A nanobody against a bacterial DSP-PTPase phosphatase

The starting design was a single-domain antibody modelled against a sequence from a Pseudomonadota protein, a DSP-PTPase phosphatase fused to an NAD+ kinase domain. The sequence may represent just one domain of that protein.

Target sequence: MGDPIDIPNWYRLDDQLTTSGQPSGEQLAAIAALGVRDVINLALHDHPRALPDEAATVAALGMRYIHIPVVFDAPTTADFERFCAAMADRGTRPVHVHCIVNARVSAFLYRYRREVLGWDEAQARPALDAIWRPGGVWARFIGDTARAELPHQMMATPPQT

Starting nanobody sequence: QVQLVESGGGLVQPGGSLRLSCAASGSDFDYSDFGWYRQAPGKQRELVAHINRVGQGNYADSVKGRFTISRDNAKNTVYLQMNSLKPEDTAVYYCNESRLSFSGGSDDGELTTVSWGQGTQVTVSS

Structure prediction before any mutation:
């Protein structure tokens, strides 16, 4: 039983925690087949790439759906607190966390691992760096003051001089 | 500009093995995901194996347990080890590189193809 091949920006953090961009209905069925019990979606339902009626699709597959709509240019402490509550409430149930391209999710999980699980930078950073280099509001959200005035990046592009 | 060059294809009997290589020229190899796609005559191109930048590989059901994708970041090369080959594996195999992009300043990124290779033919026949 292997992980799905075609879900956007799929990234497995451990046996109980998988992440991705927006899955389709068929891809959610593949996620359920892995034994996932909880789906946390951080994207807005009105995004053009969002899955229509995702809550109904997830419920029909026997999984619990948690929607925490995080506005991409305005993540809040309240958003993070809801995420932390959802992560705690799952207990030992396998969880899948997604947004549109895994950018929000990777930042939320980085902060969660640093602030809630007490992981150091070396432990927490690789999963974030595998997805993107947050700038602006997302750099501030994760406590990276050095990048707070820089744009988001996918690749390590040197600053222009 | 990134260029991807596939090699290692050929003619093999059923049950045989081949190892495909995809050599990338470009300094950004470490920040990319790679995929192997295949296209048989008269069929649509299908993704058969994908590897993310930290080395996690995923596979189509039709090749699980027989194919292994790997990457060597020091050599800028992606590999597809194909074992227990079947006639239905006959196809042109293409290497694909993709990245997340934030072009246009939008609040969401987009996964985009950076490059495709030209392909290498794999033929499995008795």
């Amino acid at each position: 039983m292997g992980d799905p091949i075609d879900i956007p920006n799929w990234y497995r953090l451990d046996d109980q925690l998988t992440t991705s961009g927006q899955p389709s209905g068929e891809q959610l069925a593949a996620i359920a087949a892995l034994g996932v019990r909880d789906v946390i979606n951080l994207a807005l339902h009105d995004h053009p790439r969002a899955l229509p009626d995702e809550a109904a699709t997830v419920a029909a597959l026997g999984m619990r759906y948690i929607h925490i709509p995080v506005v991409f240019d305005a993540p809040t402490t309240a958003d993070f607190e809801r995420f932390c509550a959802a992560m705690a409430d799952r207990g030992t149930r396998p969880v899948h966390v997604h947004c549109i391209v895994n950018a929000r999710v990777s930042a939320f999980l980085y902060r969660y691992r640093r602030e809630v699980l007490g992981w150091d930078e070396a432990q927490a950073r690789p999963a974030l760096d595998a997805i993107w280099r947050p700038g602006g509001v997302w750099a501030r959200f994760i406590g990276d003051t050095a990048r707070a005035e820089l744009p988001h990046q996918m690749m390590a592009t040197p600053p222009q001089t | 500009q990134v260029q991807l060059v596939e090699s290692g294809g050929g003619l093999v009997q059923p049950g045989g093995s081949l190892r495909l290589s995809c050599a990338a020229s470009g300094s950004d190899f470490d920040y990319s995901d790679f995929g192997w796609y295949r296209q048989a005559p008269g069929k649509q191109r299908e993704l058969v194996a994908h590897i993310n930048r930290v080395g996690q590989g995923n596979y189509a059901d039709s090749v699980k347990g027989r194919f292994t994708i790997s990457r060597d970041n020091a050599k800028n090369t992606v590999y597809l080890q194909m074992n227990s080959l079947k006639p239905e594996d006959t196809a042109v195999y293409y290497c694909n590189e993709s990245r997340l992009s934030f072009s246009g300043g939008s609040d969401d990124g987009e996964l985009t193809t950076v490059s495709w290779g030209q392909g290498t033919q794999v033929t499995v026949s008795s």

All structures and outcomes described here were computed, and although plausible, they have not been checked by experiment. Residues are numbered sequentially along each chain, without an antibody numbering scheme.

The nanobody sat mainly against loops of the target. In its CDR3, Leu100 and Phe102 met a patch that included target Val101, Ile131 and Trp132, while Asp108 and Gly109 made polar contacts around target His47, Arg49 and Arg104. CDR2 stretched from the helix carrying target Ala130 to the strand carrying Tyr11 and Arg12. Framework Leu47 lay against target Ile5 and Asp6, and Tyr31 of CDR1 reached target Met155 and Ala156. Each new design was made from, and compared with, the best so far, called the reference, which at first was the starting design.

Design 1. The CDR2 mutation Q56R ranked far worse than the reference. Gln56 had formed a hydrogen bond to the backbone of target Arg12. Arginine kept that bond and also lay against target Tyr11 and hydrogen-bonded to it. Elsewhere, binder Phe102 gained target Phe72, but binder Val54, Leu47 and Tyr31 lost target Tyr11, Asp6 and Ala156, respectively. The longer side chain may have shifted the nanobody, and a positive charge near Arg12 may have been unfavorable.

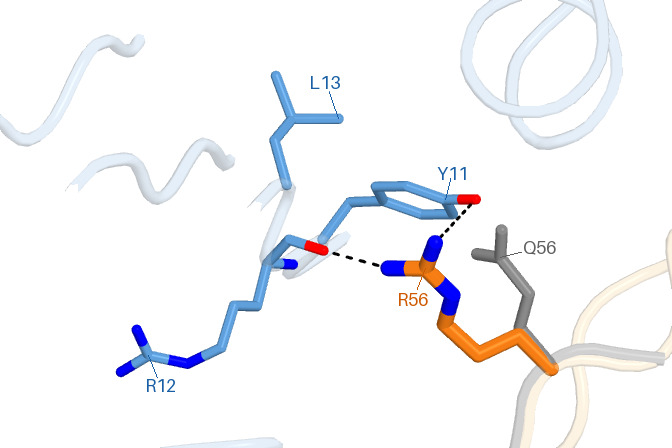
Q56R beside target Tyr11, Arg12 and Leu13, with the old binder laid onto the new pose and the old side chain in gray, the new one in orange and target residues in blue. Here and below, any dashes link polar atoms that lie close in one sampled model; the text follows the consensus of the predictions, so the two can differ.

Design 2. D108Y, in CDR3, brought a large predicted loss. Asp108 had made a salt bridge with target Arg104, hydrogen-bonded to His47 and rested against Ile100. With tyrosine in its place, the nanobody could not be positioned reliably. A neutral phenol cannot balance the charge of an arginine, so the missing ion pair was a likely contributor.

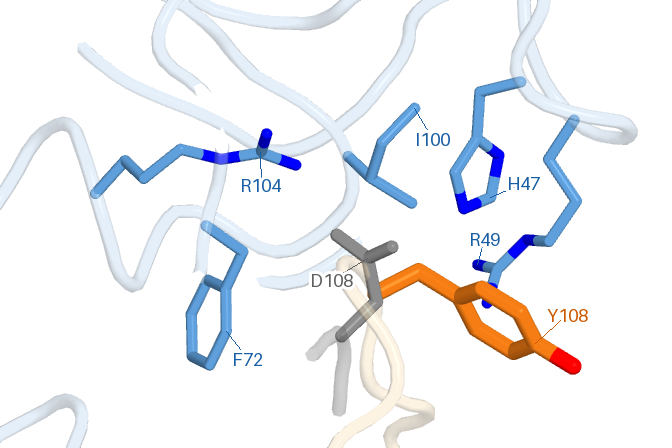
D108Y with target His47, Arg49, Phe72, Ile100 and Arg104.

Design 3. Predicted affinity decreased sharply with F102N in CDR3. The phenylalanine ring had nestled against target Trp132, His152 and Gln153, whereas the asparagine variant had no dependable binding geometry. A small polar amide offers little of the flat, nonpolar surface that suits neighboring rings, which suggested that this packing helped anchor the loop.

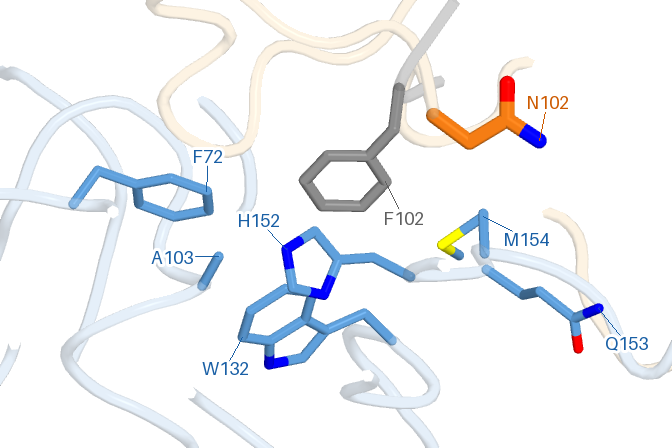
F102N, laid onto the earlier design's pose, among target Phe72, Ala103, Trp132, His152, Gln153 and Met154.

Design 4. R53L in CDR2 and E110M in CDR3 were together predicted to impair binding severely. Arg53 had hydrogen-bonded to the backbone of target Ala130 and lain against that residue and Met154, while Glu110 had only grazed target Arg49 and Val101. The variant's placement was uncertain. Leucine cannot supply a side-chain hydrogen bond, and methionine removed a negative charge near Arg49, so either mutation could have been responsible.

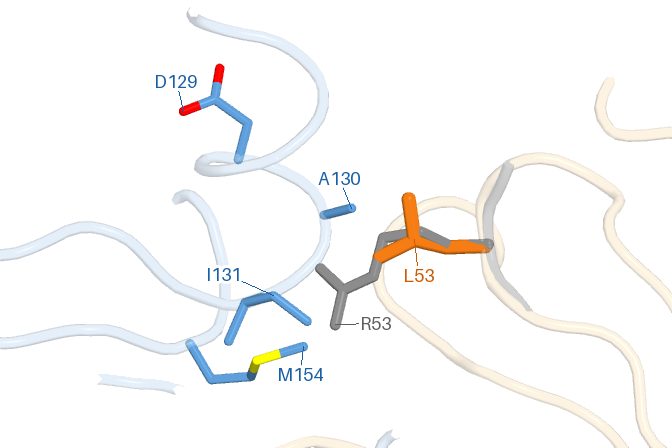
R53L, laid onto the earlier design's pose, near target Asp129, Ala130, Ile131 and Met154.

Design 5. Combining Y59F in CDR2 with L100A in CDR3 gave a design that ranked worse. Binder position 59 brushed target Asp3 and Ile5 with either ring. Leu100, however, had fitted against target Val101, Ile131 and Met154, and alanine made only glancing contact with Asn9 and Met154. Binder Asp108 also lost its packing against target His47, although binder Tyr31, Arg53 and Phe102 gained target Thr157, Met155 and Phe72, respectively. An underfilled hydrophobic patch seemed the likelier cause, but the mutations were not separated.

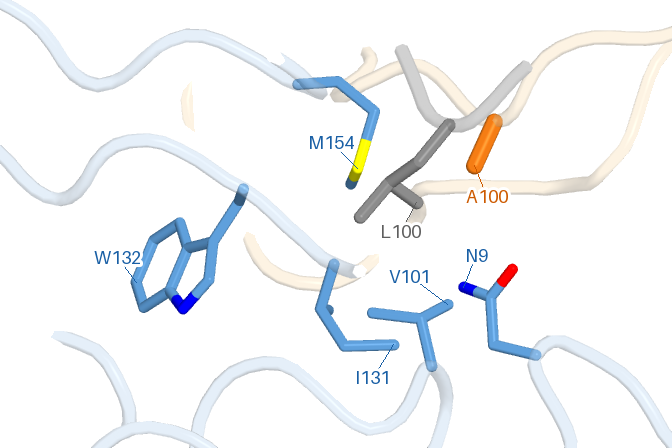
L100A with target Asn9, Val101, Ile131, Trp132 and Met154.

Design 6. A large predicted loss followed the CDR3 mutations F102L and G109R. Phe102 had rested against target Trp132, His152 and Gln153, and the backbone of Gly109 had hydrogen-bonded to target Arg49. No trustworthy arrangement emerged for the variant. Leucine is hydrophobic but lacks an aromatic face, while arginine restricts a backbone that glycine leaves flexible and would bring a like charge toward Arg49. Either change, or both, could have mattered.

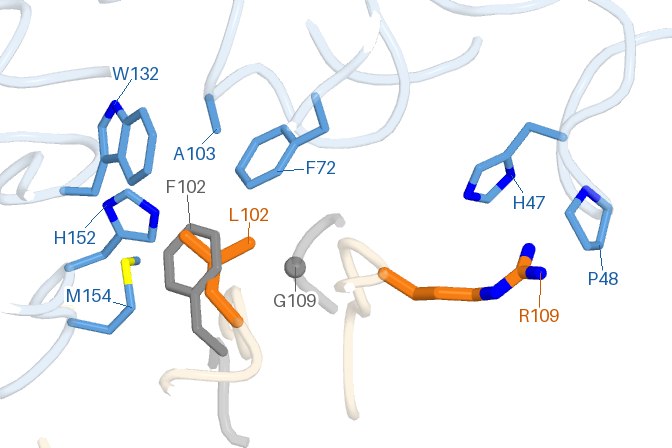
F102L and G109R with target His47, Pro48, Phe72, Ala103, Trp132, His152 and Met154.

Design 7. With D107F in CDR3, the nanobody ranked far worse. Asp107 had lain against target Phe72, where a second ring might in principle have stacked, yet the modelled complex became unreliable. The bulky hydrophobic side chain may have disturbed the shape of the loop next to binder Asp108.

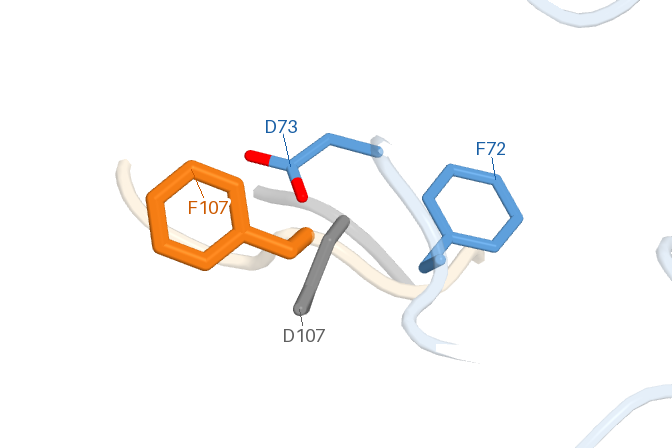
D107F near target Phe72 and Asp73.

Design 8. D107W and E110D, both in CDR3, greatly decreased predicted affinity. Asp107 had contacted target Phe72, and Glu110 had skimmed target Arg49 and Val101, but the variant's contacts could not be assigned with confidence. The result agreed with design 7 in suggesting that position 107 disfavored large rings, although shortening the acid at position 110 may have contributed.

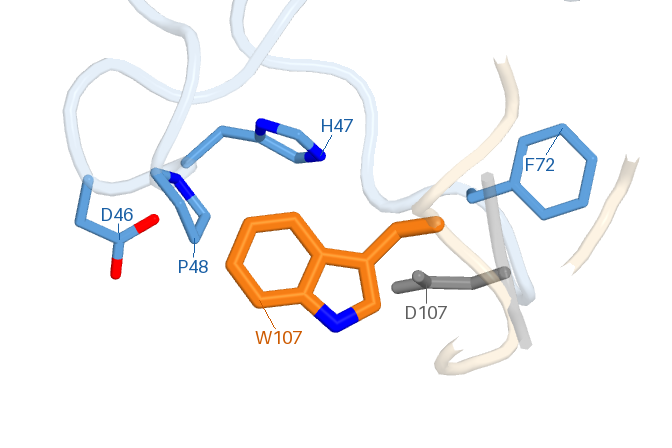
D107W near target Asp46, His47, Pro48 and Phe72.

Design 9. The CDR2 mutation H50Q was predicted to impair binding markedly. His50 had made only a faint contact with target Ile5, yet with glutamine the nanobody's position was left in doubt. So slight a contact did not explain the result. The histidine ring may have helped organize the binding face around it.

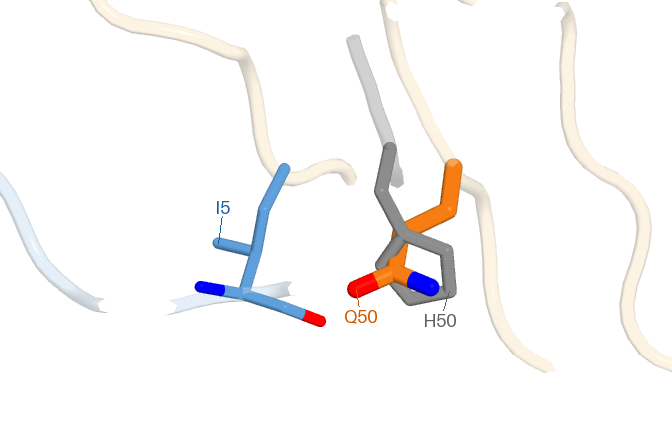
H50Q beside target Ile5.

Design 10. S106D, in CDR3, ranked better. Neither serine nor aspartate held a steady contact with the target at this stage, and neighboring binder Asp107 lost its packing against target Phe72, so the contacts did not account for the result. The added negative charge may have suited a region containing target Arg49 and Arg104. This design became the reference.

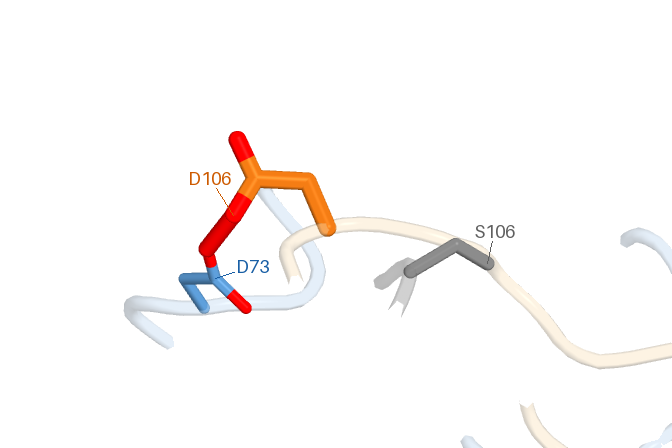
S106D near target Asp73.

Design 11. The CDR3 mutation D108Y, now made alongside Asp106, again gave a large predicted loss. In the reference, Asp108 still paired with target Arg104, hydrogen-bonded to His47 and touched Ile100, and the tyrosine variant once more lacked a credible placement. An extra acid two positions away evidently could not compensate, which suggested that the location of the charge mattered.

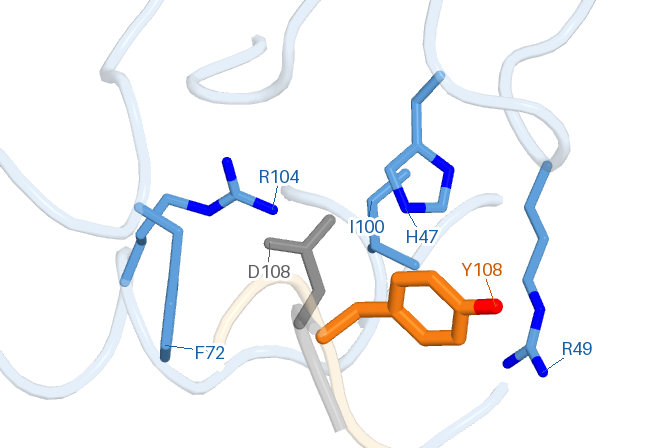
D108Y with target His47, Arg49, Phe72, Ile100 and Arg104.

Design 12. Predicted affinity increased with D33T in CDR1 and D107S in CDR3. Asp33 had just reached target Asn9, whereas threonine made no persistent contact, and position 107 grazed target Phe72 both before and after. The larger changes lay elsewhere. Binder Arg53 gained target Trp132, binder Val54 exchanged target Tyr11 for Asp129, and framework Asp61 formed a hydrogen bond to the backbone of target Gly2. Replacing two marginally engaged acids with small, neutral side chains may have let the nanobody settle differently, though neither mutation could be credited alone. Both were carried into the new reference.

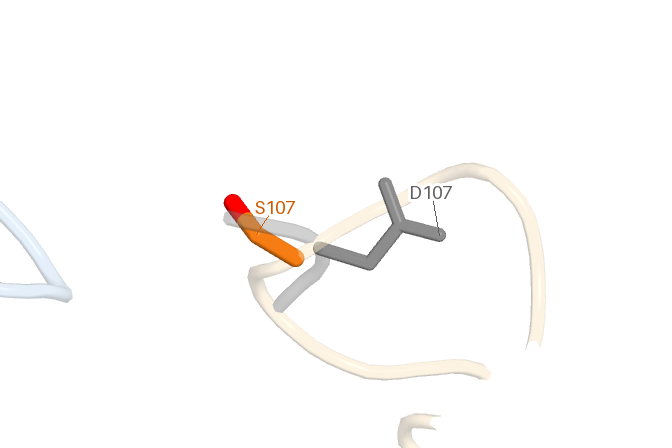
D107S, with no target residue close enough to be drawn.

Design 13. The CDR3 mutation L111I was predicted to improve binding. Isoleucine lay against target Pro8 and Asn9 just as leucine had, so the contacts offered no explanation. Branching closer to the backbone may have steadied the loop or given a snugger fit with the same hydrophobic volume. The reference now carried D33T, S106D, D107S and L111I.

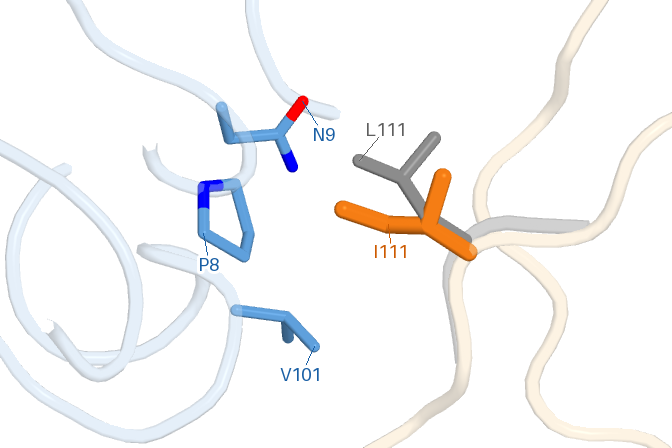
L111I with target Pro8, Asn9 and Val101.

Design 14. The design bearing F102M and D108L in CDR3 ranked far worse. In the current reference, Phe102 lay against target Phe72 as well as Trp132, His152 and Gln153, while Asp108 touched target His47, Phe72 and Ile100 and kept its salt bridge to Arg104. The variant could not be placed with any assurance. It had given up both an aromatic ring and an ion pair, and their separate costs could not be determined.

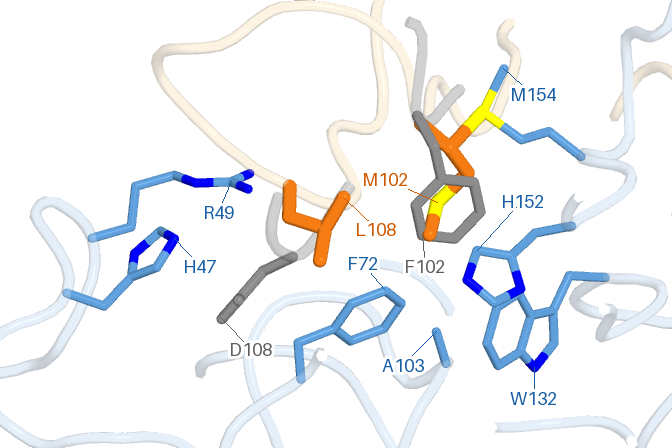
D108L and F102M with target His47, Arg49, Phe72, Ala103, Trp132, His152 and Met154.

Design 15. Y31W in CDR1, together with D108W in CDR3, produced a predicted loss. Trp31 extended the tyrosine's contact with target Met155 to Arg133 and Ala156. Trp108 kept the packing against target His47, Phe72 and Ile100 and hydrogen-bonded to His47, showing that a large ring could be accommodated, but it gave up the salt bridge to Arg104. Binder Asp106 had by now come to rest against target His47, hydrogen-bonding to it and forming a salt bridge with Arg49. All of this disappeared, and binder Glu110 paired with Arg49 instead. The added surface apparently did not repay the disrupted polar network, although neither mutation was tested alone.

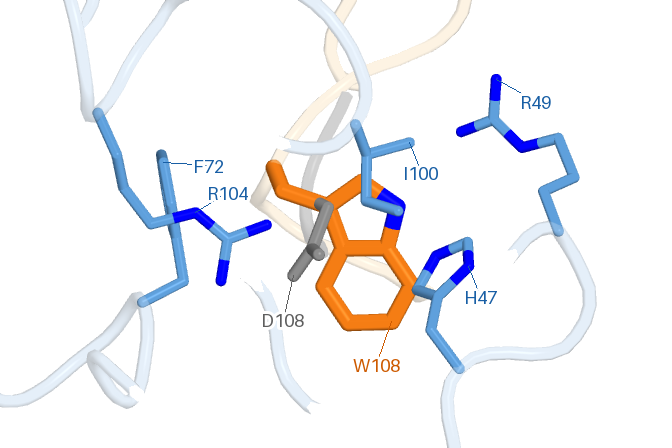
D108W with target His47, Arg49, Phe72, Ile100 and Arg104.

Design 16. F102R, in CDR3, caused a steep decrease in predicted affinity. Arginine abandoned the ring's contacts with target Phe72, Trp132, His152 and Gln153 and lay against Met154 instead. The backbones of binder Arg102 and Leu100 hydrogen-bonded to that of target Met155. Binder Asp108 gained a hydrogen bond to target His47 but lost Phe72, and binder Asp106 lost its packing against His47. As with the other replacements at position 102, the aromatic packing seemed hard to make up for.

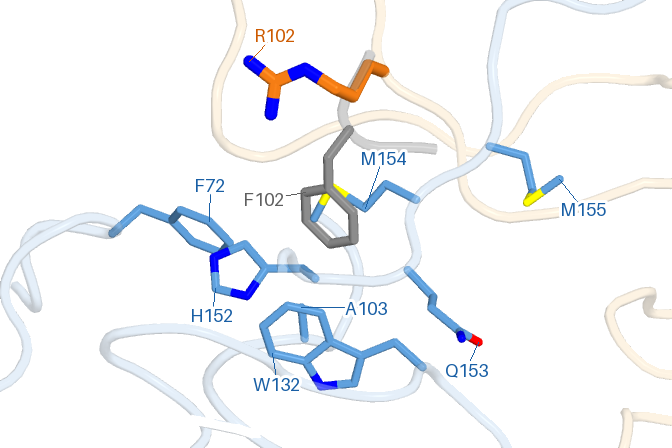
F102R with target Phe72, Ala103, Trp132, His152, Gln153, Met154 and Met155.

Design 17. The CDR2 mutation V54W ranked far worse. Valine had sat against Asp129 and Ala130 on the target helix. Tryptophan kept these contacts and also reached Pro126, hydrogen-bonding to its backbone. Binder Tyr31 gained target Thr157 and Pro158, and binder Asp108 gained a hydrogen bond to target His47. These additions left the outcome unexplained, though fitting a bulky indole against the helix may have introduced strain.

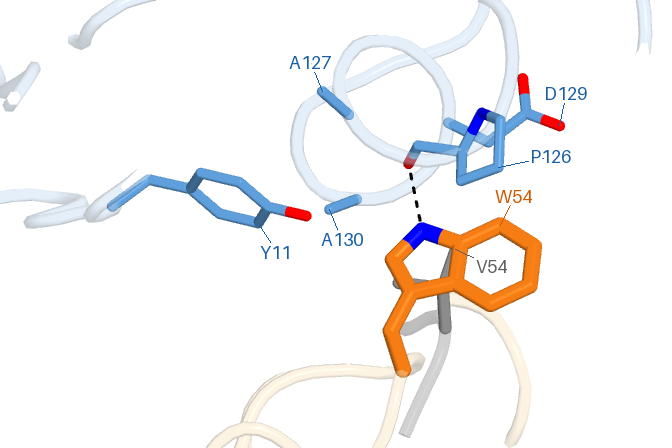
V54W with target Tyr11, Pro126, Ala127, Asp129 and Ala130.

Design 18. Y59K, in CDR2, was predicted to impair binding. Tyrosine and lysine both merely brushed target Ile5. However, binder His50 and Asn58 lost their packing against that residue, and His50 also lost the hydrogen bond it had acquired to the Ile5 backbone. A new hydrogen bond from binder Arg53 to the backbone of target Ile131 apparently did not compensate. The ring at position 59 may have supported the surface on which Ile5 rested.

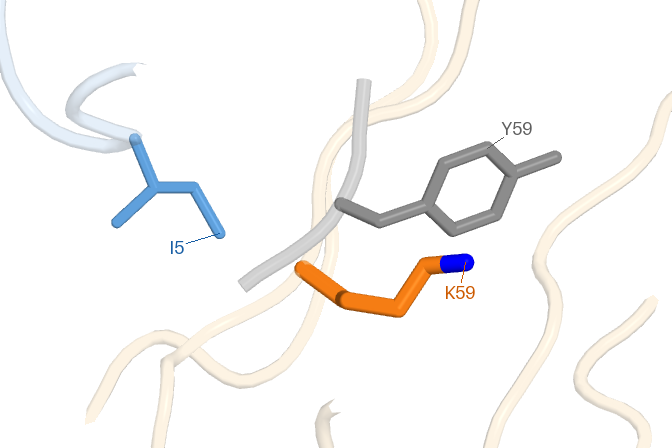
Y59K beside target Ile5.

The best design overall was design 13, which carried D33T, S106D, D107S and L111I. It ranked far better than the starting design, and its interface was predicted with confidence.

Final nanobody sequence: QVQLVESGGGLVQPGGSLRLSCAASGSDFDYSTFGWYRQAPGKQRELVAHINRVGQGNYADSVKGRFTISRDNAKNTVYLQMNSLKPEDTAVYYCNESRLSFSGGDSDGEITTVSWGQGTQVTVSS

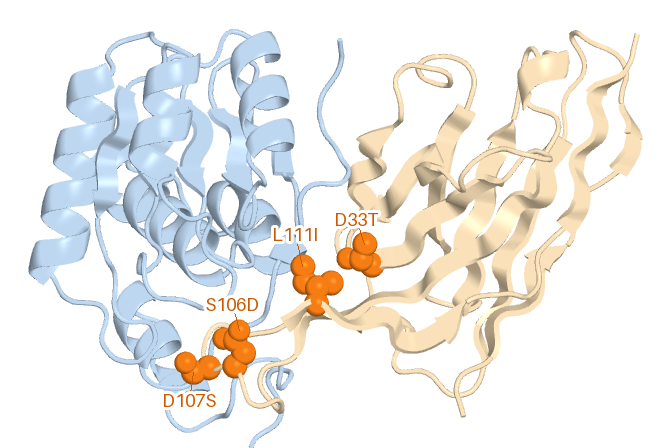
The whole final complex, with the target in pale blue, the binder in pale orange and the side chains that differ from the start as orange spheres.

For this target, the predictions favored a CDR3 that combined nonpolar packing with well-placed acids. Binder position 102 called for phenylalanine against target Phe72, Trp132, His152 and Gln153, and position 100 appeared to need a leucine-sized hydrophobe against target Val101 and Trp132. Aspartate was preferred at 108, opposite target Arg104, and at 106, which finally engaged target His47 and Arg49. Gly109 supplied a backbone hydrogen bond to Arg49, and isoleucine at 111 suited target Pro8 and Asn9. Small, neutral polar residues at binder positions 33 and 107 were favored as a pair.

Outside CDR3, the predictions favored keeping binder His50 and Tyr59 near target Ile5, a compact Val54 against the helix and a neutral Gln56 at the strand. Binder Arg53, which ended up hydrogen-bonded to target Gln153 and the Asp129 backbone, also seemed worth retaining, despite lying close to the like charge of target Arg133. The changes to avoid were removing the ring at 102 or the charge at 108, placing large aromatics at 54 or 107, and introducing basic side chains at 56 or 59. Throughout, extra contacts alone were a poor guide to predicted affinity.